# Recognizing the strand edges of a TlpA family reductase

A glutamate stands at the end of a β-strand near the N terminus of the target, offering a partner both a charged side chain and backbone hydrogen bonds. The target was a TlpA family protein disulfide reductase from an uncultured Campylobacter species, and the partner an 89-residue minibinder. All structures and binding outcomes here were computed, with no measured affinities behind them.

Target sequence: ERTLKIEGNDKPLVLFFYTSGCGACKAQVPALNELQASGNALVIGVLGDGKGLEADAAVAREKGIKFPSVSGANSVKYFETIVGGIFGTPTSVIYDKNGKAVKKLIGLYPKSAFETQLKLMN

Starting binder: MARRRRSAAGRYVNQLPEPLRNLSDADRARLIAYARERGLLLLRVTEDRSPRYLLIPIPTDGEPAITDFDEYDVSGIESVDELIAWMDQ

Here is the predicted structure of the unmutated complex.
Amino acid sequence: ERTLKIEGNDKPLVLFFYTSGCGACKAQVPALNELQASGNALVIGVLGDGKGLEADAAVAREKGIKFPSVSGANSVKYFETIVGGIFGTPTSVIYDKNGKAVKKLIGLYPKSAFETQLKLMN
Amino acid sequence: MARRRRSAAGRYVNQLPEPLRNLSDADRARLIAYARERGLLLLRVTEDRSPRYLLIPIPTDGEPAITDFDEYDVSGIESVDELIAWMDQ
Repeated sequence: ERTLKIEGNDKPLVLFFYTSGCGACKAQVPALNELQASGNALVIGVLGDGKGLEADAAVAREKGIKFPSVSGANSVKYFETIVGGIFGTPTSVIYDKNGKAVKKLIGLYPKSAFETQLKLMN
Repeated sequence: MARRRRSAAGRYVNQLPEPLRNLSDADRARLIAYARERGLLLLRVTEDRSPRYLLIPIPTDGEPAITDFDEYDVSGIESVDELIAWMDQ
């Protein structure tokens, strides 16, 4: 069993896997920013093709990302292994407040798709 | 209340060193409080037989928060008190 939990926090967690040249990933970002801003979830991005922290920060800025990201090759490999592999981007993996993975969304989804999953946890 | 502005300027480790892979309830509570004060997320990953703890910076206005948890040499740190003291330098 693999679990991911933010300590001291009861919110669900969304891992958002993306790459630098991915237009659908950029399109997904506003929904995830809104989920985090509204308090419905915490979001952590995983940038699969990072080129160093300065360049990776520029990618996050260009995509409008307002949530934390990890981007080092070892970091990315670690998170990809935890979720059981990533076939393509964007991919979002939703964890409940107890750290259990409950849904993997492959591709671009409206905010309401995330909200539906979050409601099922309550 | 501690302000978030100090977290971006200070030291931190992404992955907690080996002696801190299993935390007592008291040590975990102290680190949660410290992380909250510093603008860090304390992430617990349970894989295989042992947990692993990561500290991940939260974005500040106008600045993305990108991190890599490549290992840092903090081999002399054996307690939460020592870790916090190192990070507060």

That glutamate was the target's Glu7. The binder's first strand paired with target Thr3 through Glu7, while a binder loop paired with target Ser69 and Ser71. Between them, binder side chains faced the target's Ile6, Ile44, Tyr78 and Phe79. Every edit was to the binder, and each variant was built on and compared with the reference, the best design up to then.

## The paired strand and its neighbors

Val45Ala/Glu47Leu/Ser79Thr changed a valine against target Leu4, Tyr78 and Ile82, a glutamate salt-bridged to target Arg2, and a serine with no lasting contact. Its predicted effect was to strengthen binding, and it became the reference. Ala45 kept only Tyr78, Leu47 lay against target Arg2 and Thr81, and binder Asp48 gained a backbone hydrogen bond to target Glu1. Longer strand pairing and nonpolar contact may have outweighed the lost salt bridge.

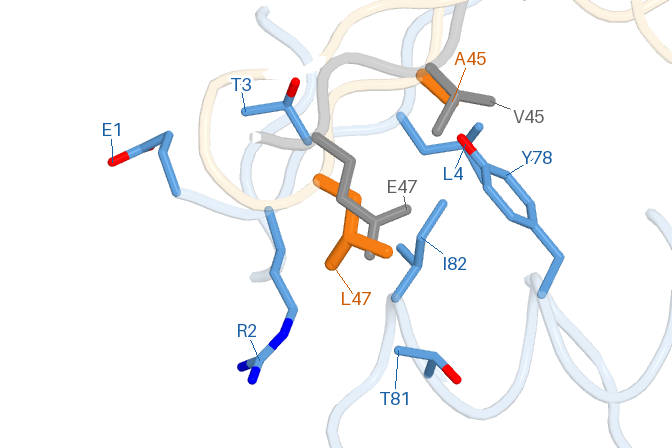
Glu47Leu and Val45Ala near target Arg2, Tyr78 and Thr81, with old side chains gray, new ones orange and target residues blue. Throughout, dashed lines are the polar contacts of just the one model drawn; some don't hold up in repeat predictions, and the text doesn't count them.

Leu47Phe/Leu54Tyr/Ile56Tyr put rings where the binder had touched target Arg2 and Thr81, Phe79, and Val70, respectively. The swap left a much weaker predicted binder. The rings all reached target Tyr78 or Phe79, but the Glu1 bond disappeared, suggesting that their bulk disturbed the strand pairing.

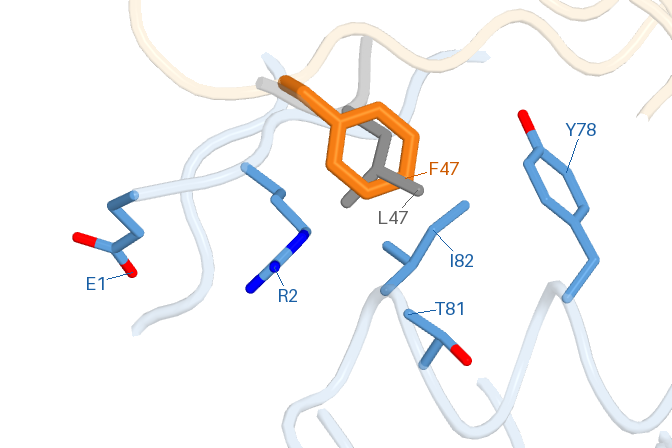
Leu47Phe beside target Arg2, Tyr78 and Ile82.

Leu41Lys/Arg44Phe/Pro57Gly altered a leucine against target Leu42 and Ile44, an arginine paired with target Lys5 and touching Glu7, and a proline grazing target Pro68. Modelling put affinity far lower. No reliable binding arrangement emerged, so any explanation was tentative, although a lysine would be costly to bury among nonpolar residues.

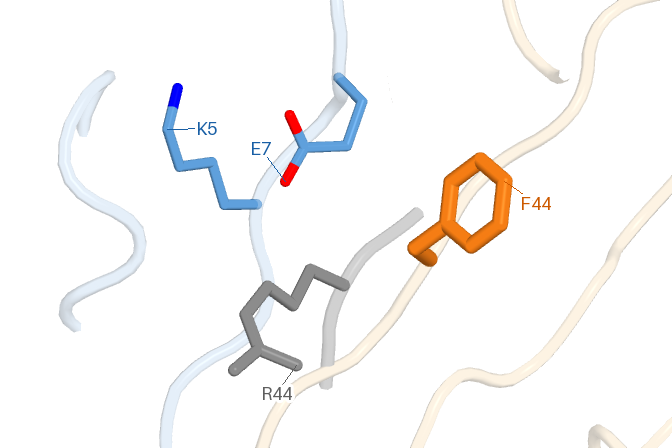
Arg44Phe, overlaid on the earlier pose, near target Lys5 and Glu7.

## The flanking helix and loop

Ile32Val/Ile66Val/Gln89Ala shortened an isoleucine over target Glu7 and Gly8, another against target Leu53, Asp56, Ala57, Ser69 and Ser71, and a glutamine without steady contact. Predicted binding stayed about the same, and the reference stood. Val32 kept its partners and Val66 retained Asp56 and Ala57, so a smaller branched hydrocarbon apparently sufficed.

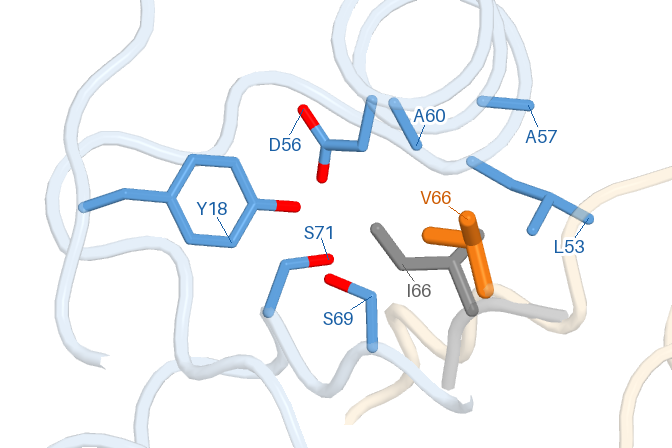
Ile66Val beside target Leu53, Asp56 and Ala57.

Leu42Ile/Thr46Gln/Pro59Val changed residues paired with target Glu7 and Thr3, and a proline resting on target Phe67 and Pro68. The result was a far weaker binder in the prediction. Gln46 kept the backbone pairing but lost threonine's additional hydrogen bond to Thr3, and Val59 moved to target Asp56, Ala57 and Ser69. The loop had probably rearranged, as binder Glu63 also lost its salt bridge to target Arg61.

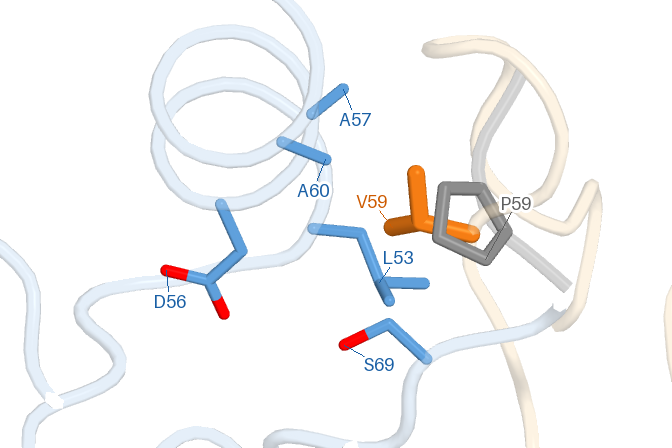
Pro59Val near target Asp56, Ala57 and Ser69, with the old binder overlaid on the new pose.

Ile56Leu/Pro57Leu/Thr67Gln replaced two residues touching target Val70 and the proline skimming target Pro68. The model suggested lower affinity. Leu56 turned toward target Ile44, and Gln67 kept its backbone bonds to target Ser69 and Ser71 but left Val70. The small changes in contacts did not settle the cause.

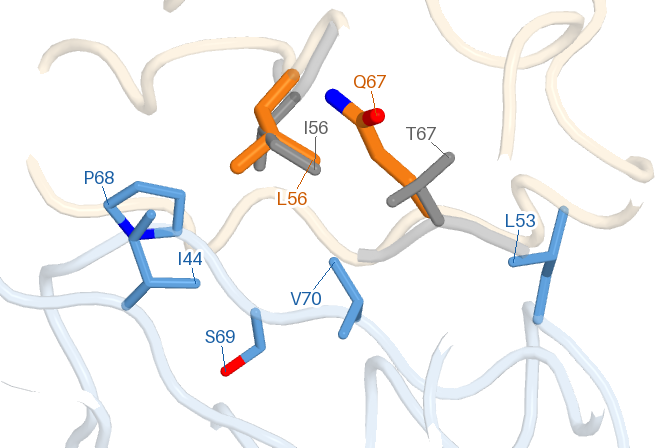
Thr67Gln and Ile56Leu near target Ile44, Ser69 and Val70.

## The nonpolar center and its margins

Arg28Tyr/Leu43Pro/Phe69Met removed a salt bridge to target Glu7, a leucine against target Leu4, Ile6 and Ile44, and a ring against target Ser75, Tyr78 and Phe79. Its computed effect was to weaken binding sharply. The binder shifted, Tyr28 hydrogen-bonded to Glu7, and Met69 found no steady partner. Pro43 still met Ile6, but proline lacks an amide hydrogen and may have distorted the strand.

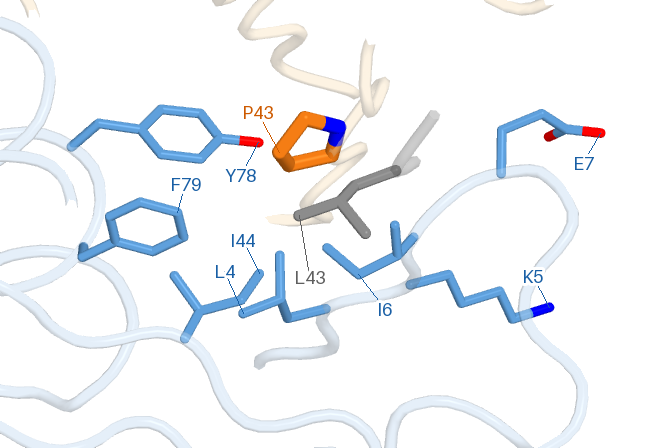
Leu43Pro among target Ile6, Tyr78 and Phe79.

Leu42Gly/Asp48Met/Leu54Pro changed residues backbone-bonded to target Glu7 and Glu1, and a leucine on target Phe79. This left a much poorer predicted binder. The complex could not be placed with confidence; glycine and proline, both poor strand formers, may have undermined the binder's sheet.

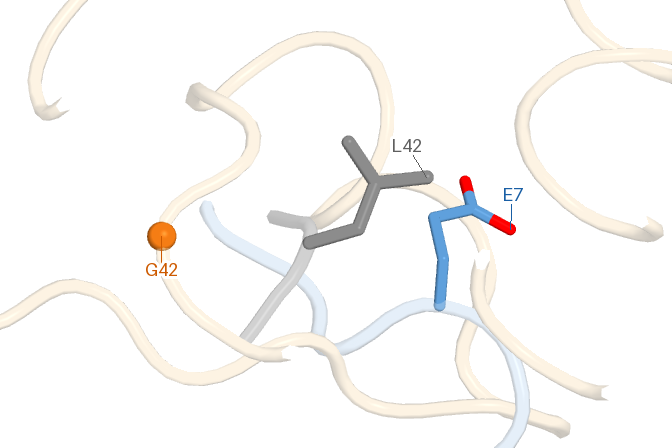
Leu42Gly, overlaid on the earlier pose, beside target Glu7.

Leu54Ser/Ala65Leu/Phe69Ser altered the leucine and phenylalanine covering target Phe79, and an alanine paired with target Ser69. Modelled affinity fell. Leu65 kept the pairing and binder Ser69 hydrogen-bonded to target Ser75, but neither new serine covered Phe79, a plausible loss of hydrophobic burial.

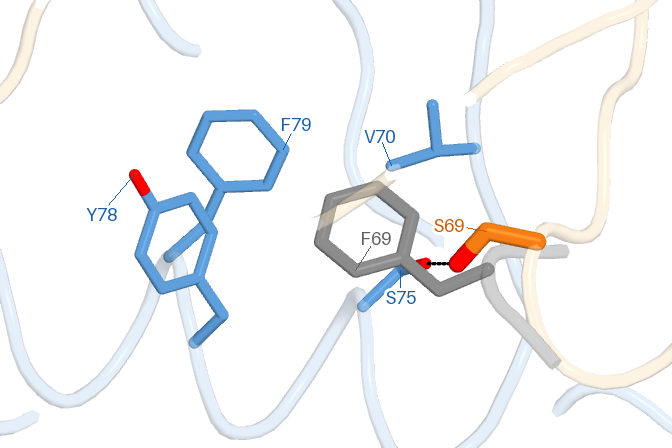
Phe69Ser near target Ser75, Tyr78 and Phe79.

Asn14Tyr/Arg36Ser/Leu43His changed residues brushing target Ser75 and Gly8, along with the leucine on target Leu4, Ile6 and Ile44. The predicted effect was a large weakening. The binder moved, Tyr14 and Ser36 made no lasting contact, and His43 lost Ile44. A polar ring probably suited this hydrocarbon surface poorly.

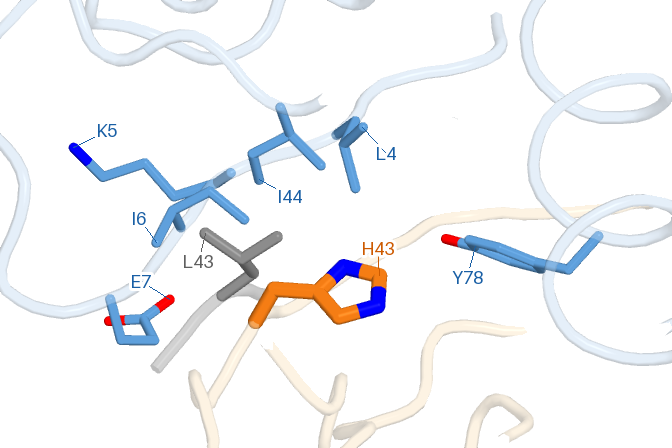
Leu43His beside target Leu4, Ile6 and Ile44.

Leu41Met/Arg44Leu/Ile56Asn replaced side chains against target Leu42 and Ile44, Glu7, and Val70, respectively. The exchange gave a far weaker computed binder. Met41 reached target Ile6 and Pro68, while Leu44 and Asn56 kept the old partners. Chemistry may have mattered more than proximity: Glu7 had lost a positive neighbor, and Val70 now faced an amide.

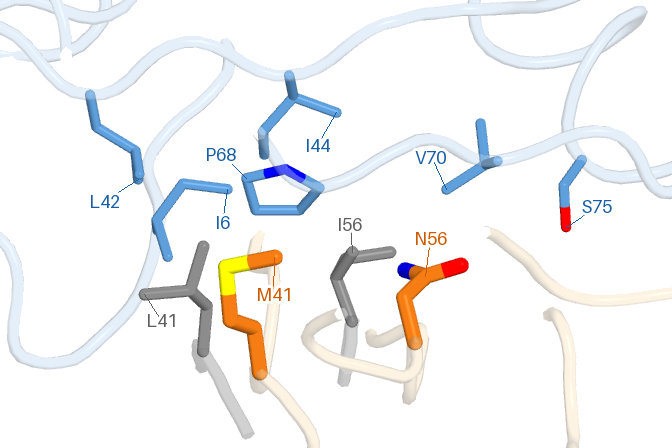
Leu41Met and Ile56Asn near target Ile6, Ile44, Pro68 and Val70.

## The ends of the strand and the loop's footing

Ile32Ala/Leu47Tyr/Ile56Thr changed contacts with target Glu7 and Gly8, Arg2 and Thr81, and Val70. The model placed affinity below that of the reference. Tyr47 added target Ile82, but Ala32 lost Gly8, Thr56 had no steady contact, and the Glu1 bond broke. The smaller residues perhaps gave up more than the ring supplied.

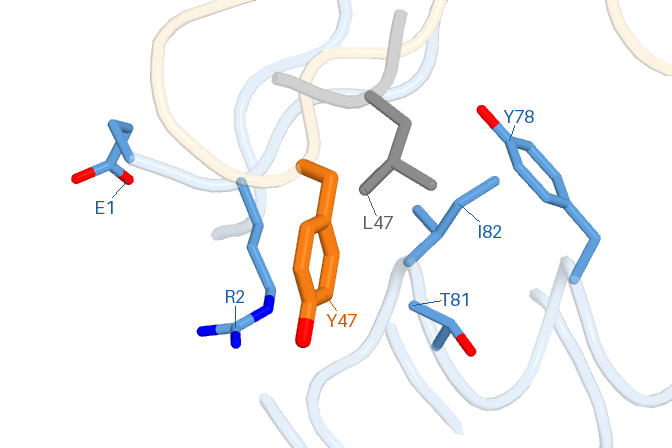
Leu47Tyr near target Arg2, Thr81 and Ile82.

Ile32His/Thr46His/Ile66Thr edited residues at target Glu7 and Gly8, at Thr3, and at the patch around Leu53 and Ala57. Its predicted effect was to weaken binding. The histidines hydrogen-bonded to Glu7 and Thr3, but Thr66 merely grazed target Ser69. Since the similarly sized valine had stayed on the patch, polarity was a likely liability.

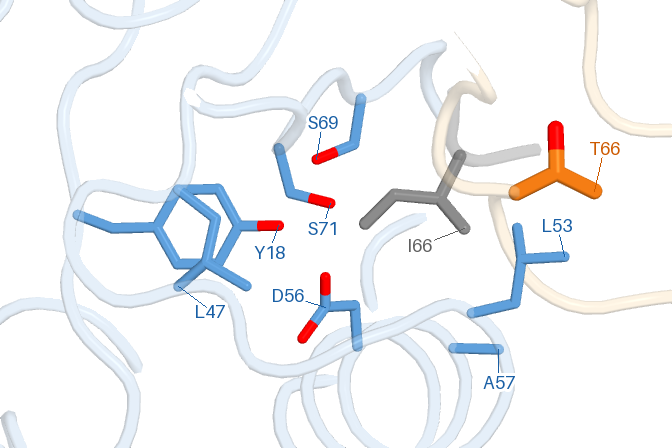
Ile66Thr near target Leu53, Ala57 and Ser69.

Leu42Ile/Ile66His/Glu71Ile changed the leucine paired with target Glu7, the same loop isoleucine, and a glutamate without a regular partner. The swap left a much weaker predicted binder. Ile42 preserved the pairing and Ile71 reached target Ser75 and Tyr78, but His66 held only target Ala57, again suggesting a preference for hydrocarbon there.

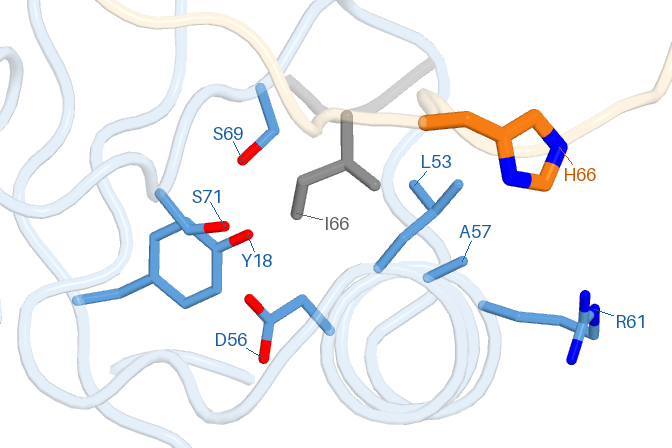
Ile66His near target Leu53, Asp56 and Ala57.

Ile32Val/Leu42Gly/Pro57Lys altered two side chains against target Glu7 and the proline near target Pro68. Modelling indicated reduced affinity. Gly42 kept its backbone bond but had no side chain to cover Glu7, and binder Arg44 came close to the like-charged target Lys5. Either could have contributed.

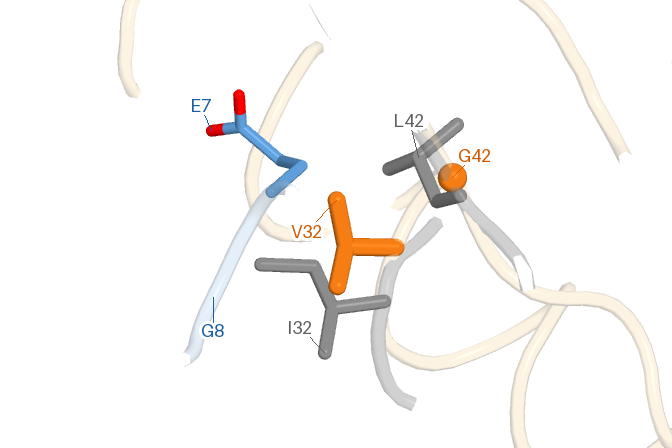
Leu42Gly and Ile32Val beside target Glu7 and Gly8.

## Between the two paired edges

Ile32Thr/Leu43Phe/Ala65His changed the contact with target Glu7 and Gly8, the central leucine on target Leu4, Ile6 and Ile44, and the alanine paired with target Ser69. Predicted binding weakened greatly. Phe43 kept those partners and added target Phe79, and His65 stayed paired, yet the Gly8 contact and Glu1 bond vanished. The ring may have been too bulky for close strand pairing.

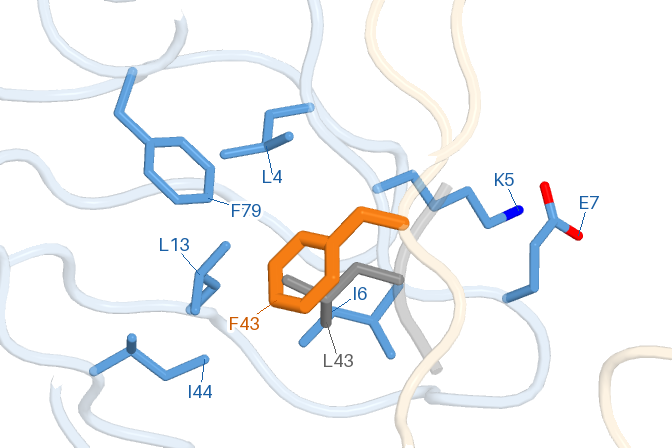
Leu43Phe among target Leu4, Ile6, Ile44 and Phe79.

Val13Asn/Asn14Val/Thr67Ser replaced a valine without steady contact, an asparagine grazing target Ser75, and a threonine that paired with target Ser69 and Ser71 and touched Val70. This made a stronger predicted binder, which became the reference. Neither Asn13 nor Val14 engaged the target consistently. Ser67 kept the pairing without touching Val70, while binder Ile56 and Ala65 settled against target Pro68. The loop may have seated better, though no edit could be credited alone.

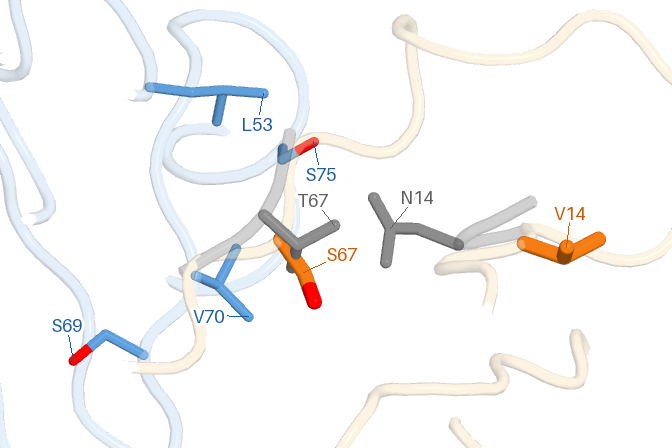
Thr67Ser and Asn14Val near target Ser69, Val70 and Ser75.

Thr46Gln/Pro59Phe/Ala65Gln changed residues at target Thr3, at Phe67 and Pro68, and at Pro68 and Ser69. The model suggested lower affinity. Phe59 spread across target Leu53 and its neighbors and took over the Ser69 pairing from position 65. The binder shifted and its Leu43 left target Ile6 and Ile44, so the new contacts apparently came at the center's expense.

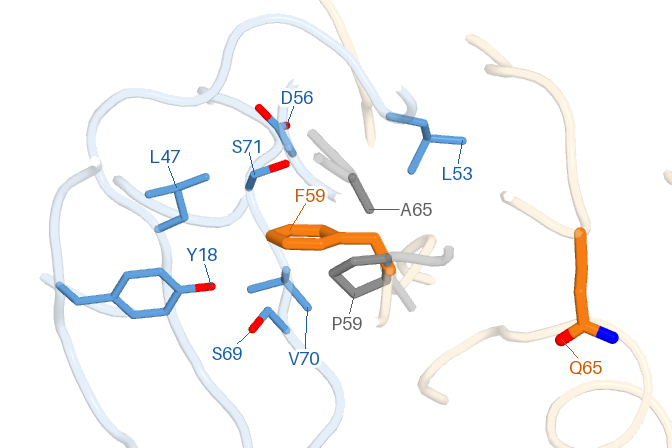
Pro59Phe and Ala65Gln near target Leu53, Asp56 and Ser69, with the old binder overlaid on the new pose.

Arg44Glu/Ile56Glu/Ala65Leu replaced the arginine beside target Glu7, the isoleucine on target Ile44 and Pro68, and the alanine at target Pro68 and Ser69. Its computed effect was to weaken binding severely. In a shifted pose, Glu44 stayed paired with target Lys5 but left Glu7, Glu56 turned to target Ser75, and Leu65 touched target Val70. Charge repulsion and the cost of burying an acid were plausible causes.

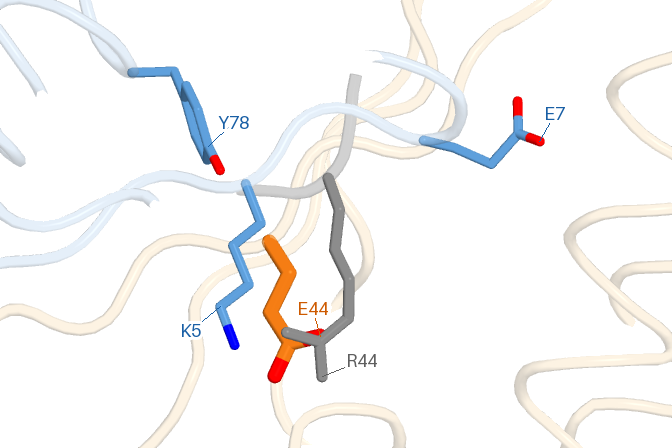
Arg44Glu near target Lys5 and Glu7.

## What the target asked of a binder

The best design carried Val13Asn/Asn14Val/Val45Ala/Glu47Leu/Thr67Ser/Ser79Thr. It was predicted to bind far better than the starting design, with a confidently modelled interface.

Final binder: MARRRRSAAGRYNVQLPEPLRNLSDADRARLIAYARERGLLLLRATLDRSPRYLLIPIPTDGEPAISDFDEYDVSGIETVDELIAWMDQ

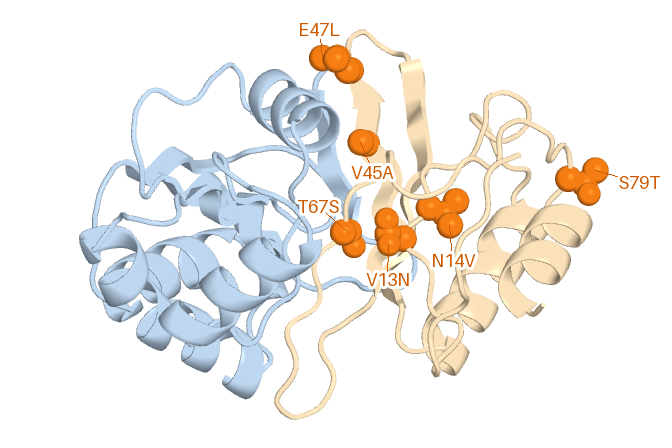
The whole final complex, with the target pale blue, the binder pale orange and side chains that differ from the start as orange spheres.

Because edits always came in groups, preferences at single positions remained inferences. The predictions favored backbone pairing along both edges: binder residues 42, 44, 46 and 48 against target Glu7, Lys5, Thr3 and Glu1, and residues 65 and 67 against target Ser69 and Ser71. Around target Glu7 they favored the binder's positive Arg28 and Arg44, with nonpolar cover from Leu42 and isoleucine or valine at 32.

Between the edges, the predictions favored medium aliphatic side chains, namely binder Leu41, Leu43, Leu54 and Ile56, facing target Ile6, Ile44, Pro68 and Phe79. At the margins they favored Ala45 with Leu47, Thr46 beside target Thr3, Pro59, small residues at 65 and 67, a branched hydrocarbon at 66, and Phe69. They disfavored rings at 43 or 47, polar or charged groups at 41, 56 or 66, loss of the arginine at 44, and new glycines or prolines in the strands.